# Review of a minibinder against a Cupriavidus CdiI immunity protein

The binder covers a largely helical surface of the CdiI immunity protein domain-containing protein from Cupriavidus, where aromatic and leucine side chains lie among aspartates and glutamates. All structures and binding effects described here are computed, and none has been measured.

Target sequence: MSKTRYPDLWQLLGAYFNQDFDLFGNSIEDLTDLYIFESDGATRRRVLRDIETFRSKHAGDFEEAYRREFREEIDWGISHEAFLGKVERLIHDSL

Starting minibinder, 88 residues: SEKKAELIAMSLIRQLALQMNKKDKKQARKFFKKNDDDLMAYVRDASKKNADKFKKLADKSKLDDSVKKAIKDLVDDQEDTIKELLKQ

Computed backbone of the complex, before any changes:
């Protein structure tokens, strides 16, 4: 629970992309913008590192690895790889 | 700006949700959806008058007392933070 190989990514997904997300946002962009609003640059850089590390380790089994590693899942109608790509771009552009 | 006000409102709702059980979250979801305009009015101008108006709106709503208390506490706890964020 408290121990993961991707702690900053895990925190982002758990806090913003959980089953109750529609209380405070309606889109990947809204929720990611909220995360950016509430975080500092150092934390955002750690999330980007976690995303890149995850992508590098799981290039061949991304979707299965995502489901295995992260407990909560929202169906955005795109692959998890595409989802993380959208989040990554928004966070990157905020730095 | 309007984007900043939206982000502040989203942040307030997220902070509130962290403190609530599933039943209370269902009530909060309905309350904020119904009263979005009043929430945004409060966030755009976080005066004592607008804070009191929003708290009275929660009191008049058909919400459990725990939910009313949580909403009012959030308004009281976050007023200075909202004013500072709006100045940026």
């Amino acid at each position: 629970m408290s121990k993961t190989r991707y702690p900053d990514l895990w925190q982002l997904l758990g806090a913003y992309f959980n089953q109750d997300f529609d209380l405070f946002g309606n889109s990947i962009e809204d929720l990611t913008d909220l995360y950016i609003f509430e975080s500092d640059g150092a934390t955002r850089r750690r999330v980007l590192r976690d995303i890149e590390t995850f992508r590098s380790k799981h290039a061949g089994d991304f979707e299965e690895a995502y489901r295995r590693e992260f407990r909560e899942e929202i169906d955005w109608g795109i692959s998890h790889e595409a989802f993380l790509g959208k989040v990554e771009r928004l966070i990157h552009d905020s730095l | 700006s309007e984007k900043k006000a939206e982000l502040i409102a989203m942040s307030l709702i997220r902070q509130l949700a962290l403190q609530m059980n599933k039943k209370d979250k269902k009530q909060a979801r309905k309350f904020f959806k119904k009263n979005d305009d009043d929430l945004m009015a409060y966030v755009r101008d976080a005066s004592k008058k607008n804070a009191d108006k929003f708290k009275k709106l929660a009191d008049k709503s058909k919400l459990d007392d725990s939910v009313k208390k949580a909403i009012k506490d959030l308004v009281d706890d976050q007023e200075d933070t909202i004013k500072e964020l709006l100045k940026q």

Binder helix 1 lies across target Leu23, Phe24, Leu34 and Phe37, while helix 2 meets target Asp20, Asp22 and Leu23. Each variant is made from, and compared with, the incumbent, the best design so far.

1. Following the substitutions Gln15 to Thr, Ala17 to Val and Lys25 to Tyr, the binder is predicted to bind far more weakly. In the incumbent, Gln15 and Ala17 of helix 1 only graze the target, while Lys25 of helix 2 forms a salt bridge with target Asp20. Losing that charge may matter, but the variant cannot be placed reliably and the three effects are not separable.

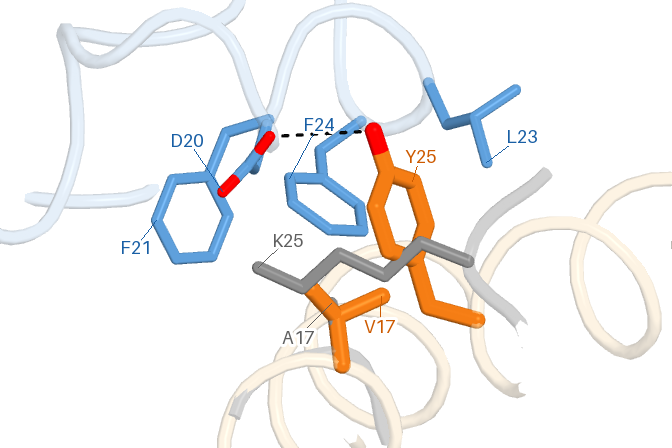
Lys25 to Tyr and Ala17 to Val, with old side chains gray, new ones orange, and target Asp20, Phe21, Leu23 and Phe24 blue. Here and below, any dashes link polar atoms that lie close in one sampled model; only those that persist from model to model count as bonds in the text.

2. Predicted affinity for the variant with Lys26 to Glu, Lys33 to Glu and Asp73 to Glu drops sharply. None of these positions, in helices 2 and 4, holds a steady target contact before or after. The binder nevertheless shifts, making new contacts but taking Met10 and Arg14 off target Phe24 and Ile13 off target Leu23. Added negative charge facing an acidic surface is a possible cause.

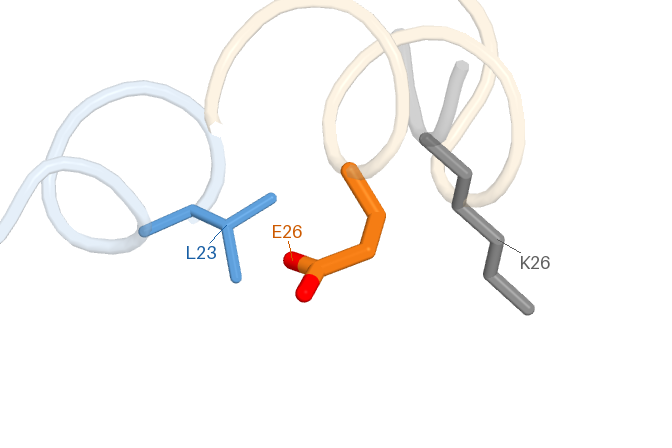
Lys26 to Glu, with target Leu23.

3. With Lys25 to Gln in place, the target is modelled as less well engaged than by the incumbent. Lysine rests against target Leu23 and pairs with target Asp20, whereas neutral glutamine only brushes the aspartate. Binder Arg14 also moves from target Phe24 to Phe21. The position appears to benefit from a long, positive side chain.

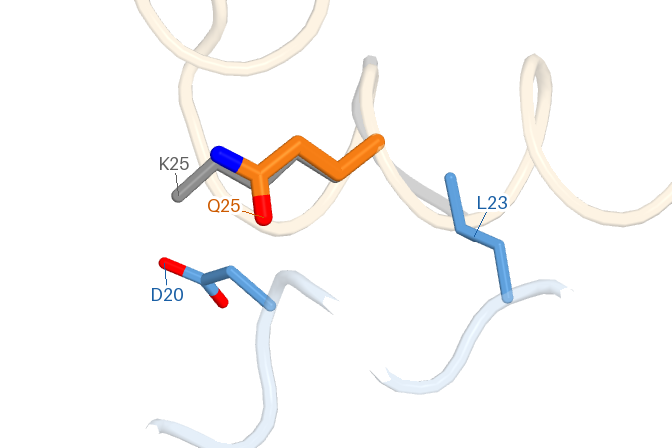
Lys25 to Gln, with target Asp20 and Leu23.

4. Changing Leu85 to His is expected to leave binding about the same. Both side chains reach from helix 5 to target Phe37, suggesting that this contact tolerates a more polar ring. The incumbent keeps its leucine.

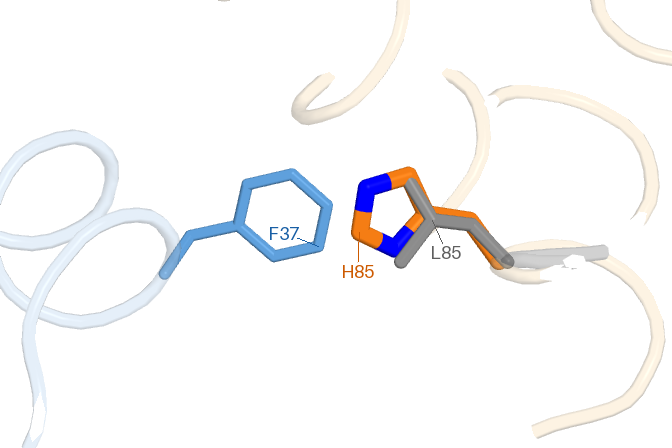
Leu85 to His, with target Phe37.

5. Following Leu7 to Met, Arg14 to Met and Gln15 to His, computed binding is far weaker. In the incumbent's helix 1, Leu7 lies against target Asp33 and Phe37, while Arg14 hydrogen-bonds to target Tyr16 and pairs with target Glu38. Methionine cannot replace those polar interactions, a plausible cost, although no dependable model of this complex emerges.

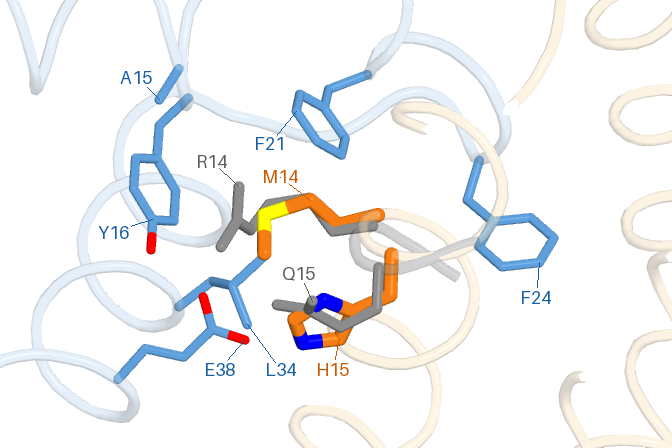
Arg14 to Met and Gln15 to His, with target residues including Tyr16, Phe24, Leu34 and Glu38.

6. Predicted affinity for the variant with Leu7 to Arg, Arg14 to Asn and Ala17 to Leu falls steeply. Its placement is uncertain. It puts a charge where leucine meets target Phe37 and a short, neutral residue where arginine reaches target Glu38. Either could hurt, as could added bulk near target Leu23.

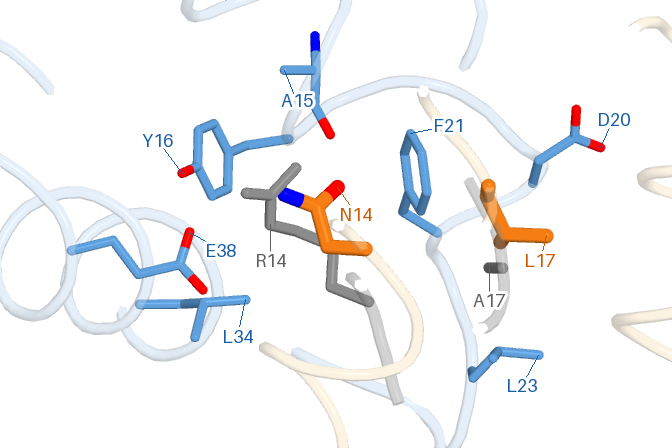
Arg14 to Asn and Ala17 to Leu, with target residues including Tyr16, Leu23, Leu34 and Glu38.

7. With Arg14 to Met alone, the target is predicted to be engaged far less well. Methionine still nestles against target Tyr16 and Leu34, but the hydrogen bond, the salt bridge and the contact with target Phe24 disappear. Binder Met10 also leaves that phenylalanine, and binder Arg29 loses its bridge to target Asp22. Hydrophobic contact alone seems insufficient at position 14.

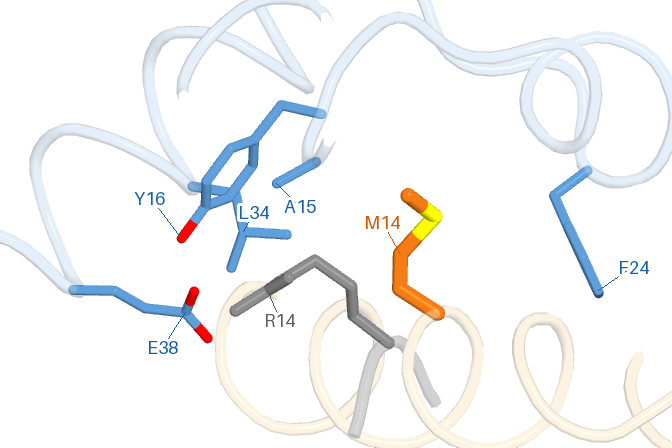
Arg14 to Met, with target Ala15, Tyr16, Phe24, Leu34 and Glu38.

8. Introducing Ser11 to Tyr is expected to lower binding greatly. This helix 1 serine donates a hydrogen bond to target Glu38, whereas tyrosine leans on target Phe37 and Glu38 without that bond. Both have a hydroxyl, so the site probably needs it close to the backbone, on a small side chain.

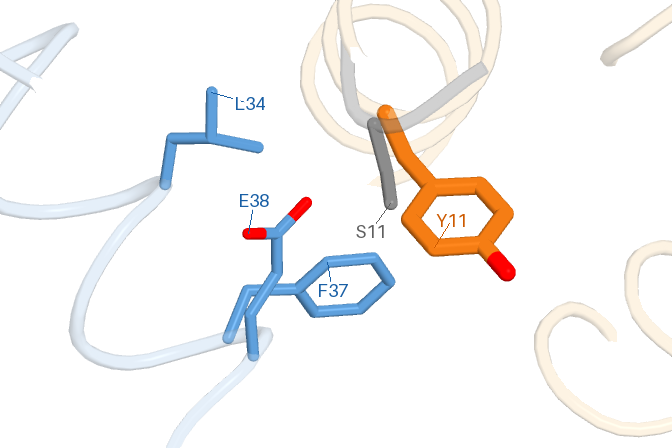
Ser11 to Tyr, with target Leu34, Phe37 and Glu38.

9. Following Arg14 to Leu, the binder is computed to bind far more weakly. No bound arrangement can be trusted here. Like methionine, leucine offers no polar group to target Tyr16 or Glu38, which supports a need for arginine's guanidinium.

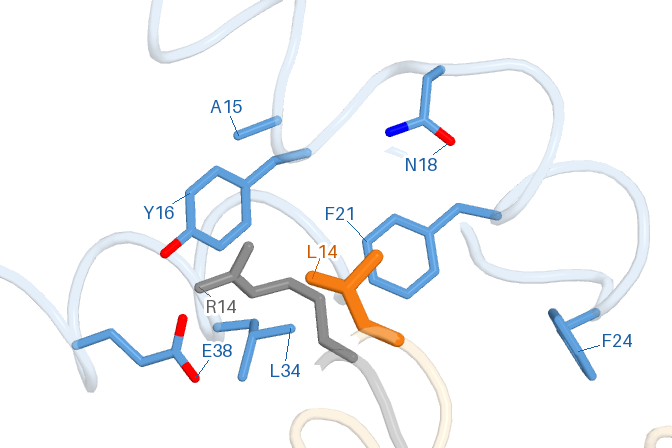
Arg14 to Leu, with target residues including Tyr16, Phe24, Leu34 and Glu38.

10. Predicted affinity for the Lys3 to Arg variant goes up. Near the start of helix 1, lysine pairs only with target Asp33. Arginine keeps that bridge, settles against the same residue and also pairs with target Asp30, probably because its broad guanidinium can span neighboring carboxylates. Binder Arg29 additionally gains packing against target Asp22. This variant becomes the incumbent.

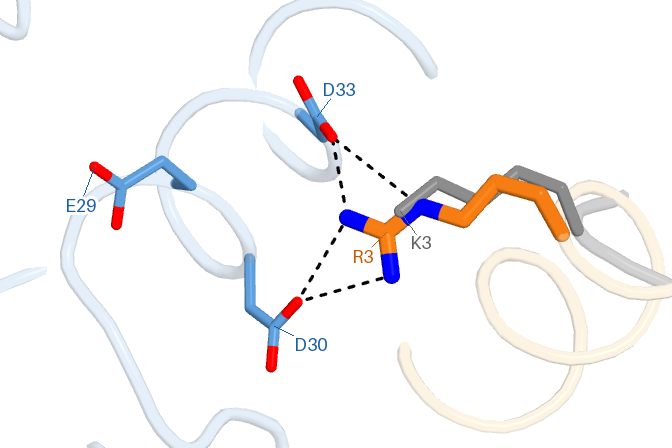
Lys3 to Arg, with target Glu29, Asp30 and Asp33.

11. With Lys22 to Glu, Asp24 to Glu and Asp36 to Gly in place, the target is modelled as better engaged than by the incumbent. The contacts do not explain this. None of these helix 2 positions has a lasting target contact beforehand; afterward, Glu22 sits near the like-charged target Asp20, and binder Leu85 leaves target Phe37. All three substitutions carry forward alongside Arg3, their individual contributions unknown.

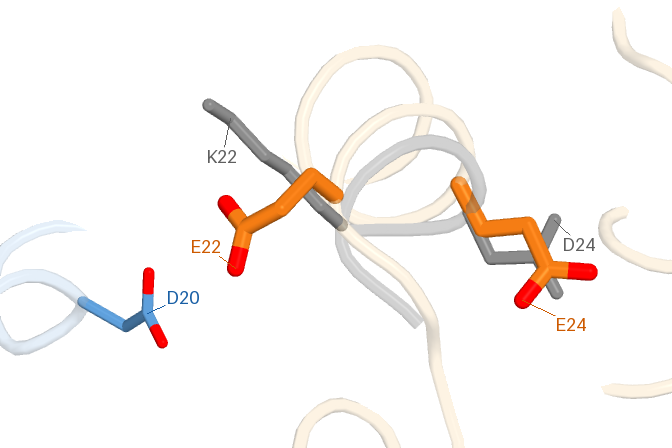
Lys22 to Glu and Asp24 to Glu, with target Asp20.

12. Introducing Ser11 to Pro is predicted to lower binding severely. Proline removes the hydroxyl that bonds to target Glu38 and, lacking a backbone amide hydrogen, may distort helix 1. Both explanations remain inferences, since the variant has no reliable placement.

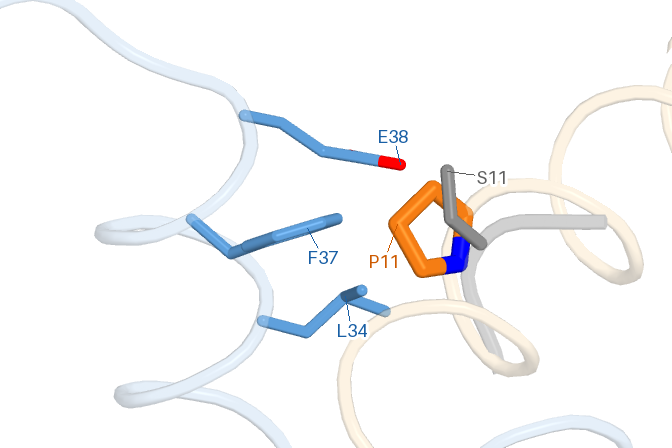
Ser11 to Pro, laid onto the earlier design's pose, with target Leu34, Phe37 and Glu38.

13. Following Ile8 to Asn, the binder is expected to bind more weakly. This helix 1 position touches target Phe37 either way, but a polar amide is probably a poorer partner for the ring than isoleucine's hydrocarbon. Binder Arg29 also loses its packing against target Asp22.

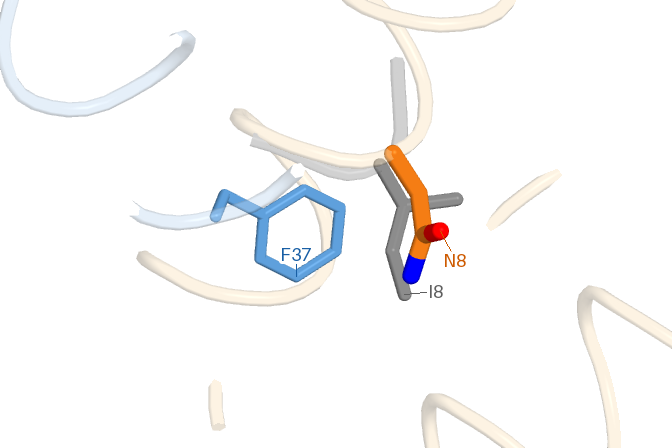
Ile8 to Asn, with target Phe37.

14. Predicted affinity for the Gln78 to Lys variant stays about the same. Neither residue makes a persistent target contact from this helix 5 position. Binder Leu85 returns to target Phe37 without evident benefit, and the incumbent stands.

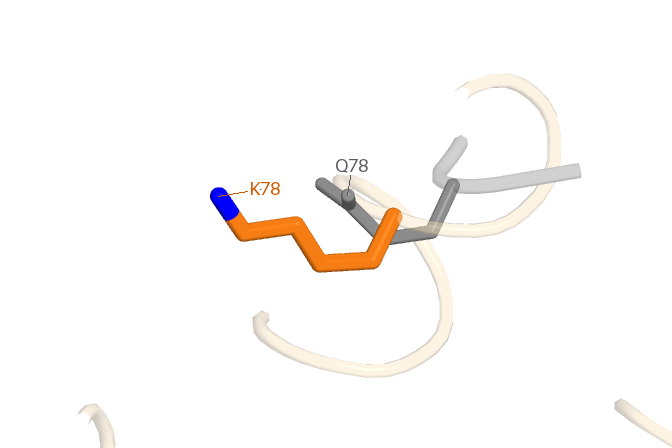
Gln78 to Lys, with no target residue close enough to draw.

15. With Leu7 to Phe, Met10 to Ser and Arg14 to Lys in place, computed engagement of the target is far worse. The variant's binding geometry is unresolved. Serine is likely too small to replace methionine against target Phe24, Asp30 and Leu34, phenylalanine may crowd target Phe37, and lysine keeps arginine's charge but not its shape. The combination leaves open whether lysine alone would serve.

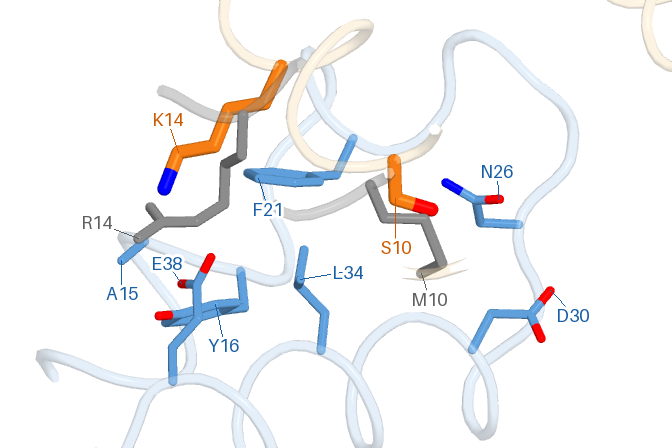
Arg14 to Lys and Met10 to Ser, with target residues including Tyr16, Asp30, Leu34 and Glu38.

16. Introducing Lys4 to Phe, Leu7 to Tyr and Arg29 to Glu is expected to lower binding drastically. In the incumbent, Lys4 skims target Phe37, Leu7 sits against it, and Arg29 of helix 2 bridges target Asp20 and Asp22. Glutamate could repel those acids and the new rings could crowd the interface, but there is no trustworthy complex to inspect.

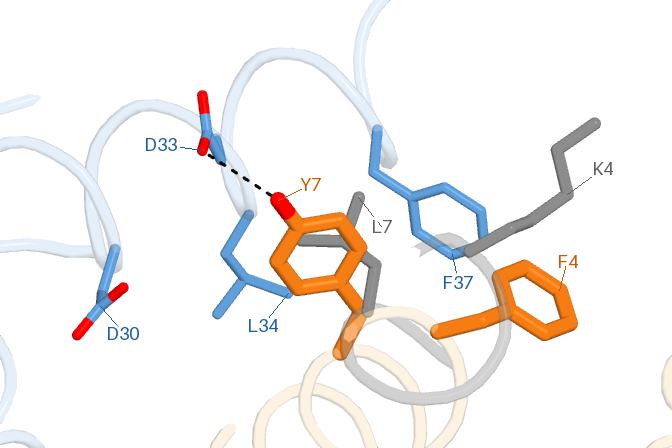
Leu7 to Tyr and Lys4 to Phe, with target Asp30, Asp33, Leu34 and Phe37.

The best design overall is variant 11, carrying Lys3 to Arg, Lys22 to Glu, Asp24 to Glu and Asp36 to Gly. It is predicted to bind far better than the starting design, with a confidently modelled interface.

Final sequence: SERKAELIAMSLIRQLALQMNEKEKKQARKFFKKNGDDLMAYVRDASKKNADKFKKLADKSKLDDSVKKAIKDLVDDQEDTIKELLKQ

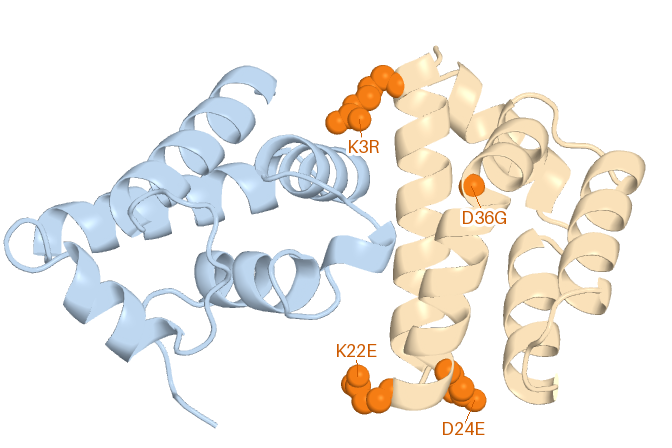
The whole final complex, with the target pale blue, the binder pale orange and side chains that differ from the start as orange spheres.

The predictions favor a binder whose first helix combines hydrophobic packing with well-placed polar groups. Leu7, Ile8, Met10 and Ile13 cover target Leu23, Phe24, Leu34 and Phe37. Position 11 favors a small hydrogen-bond donor for target Glu38, and position 14 an arginine that both packs and bonds to target Tyr16 and Glu38. Long, positive side chains suit the acidic flanks: Arg3 for target Asp30 and Asp33, and Lys25 and Arg29 around target Asp20 and Asp22. Binder positions 78 and 85 appear more forgiving.

The predictions disfavor hydrophobic replacements for Arg14, tyrosine or proline at position 11, and neutral amides at positions 8 and 25. Changes to Leu7, Met10 and Arg29, and charge reversals at Lys26 and Lys33, also warrant caution, although they are tested only in combinations.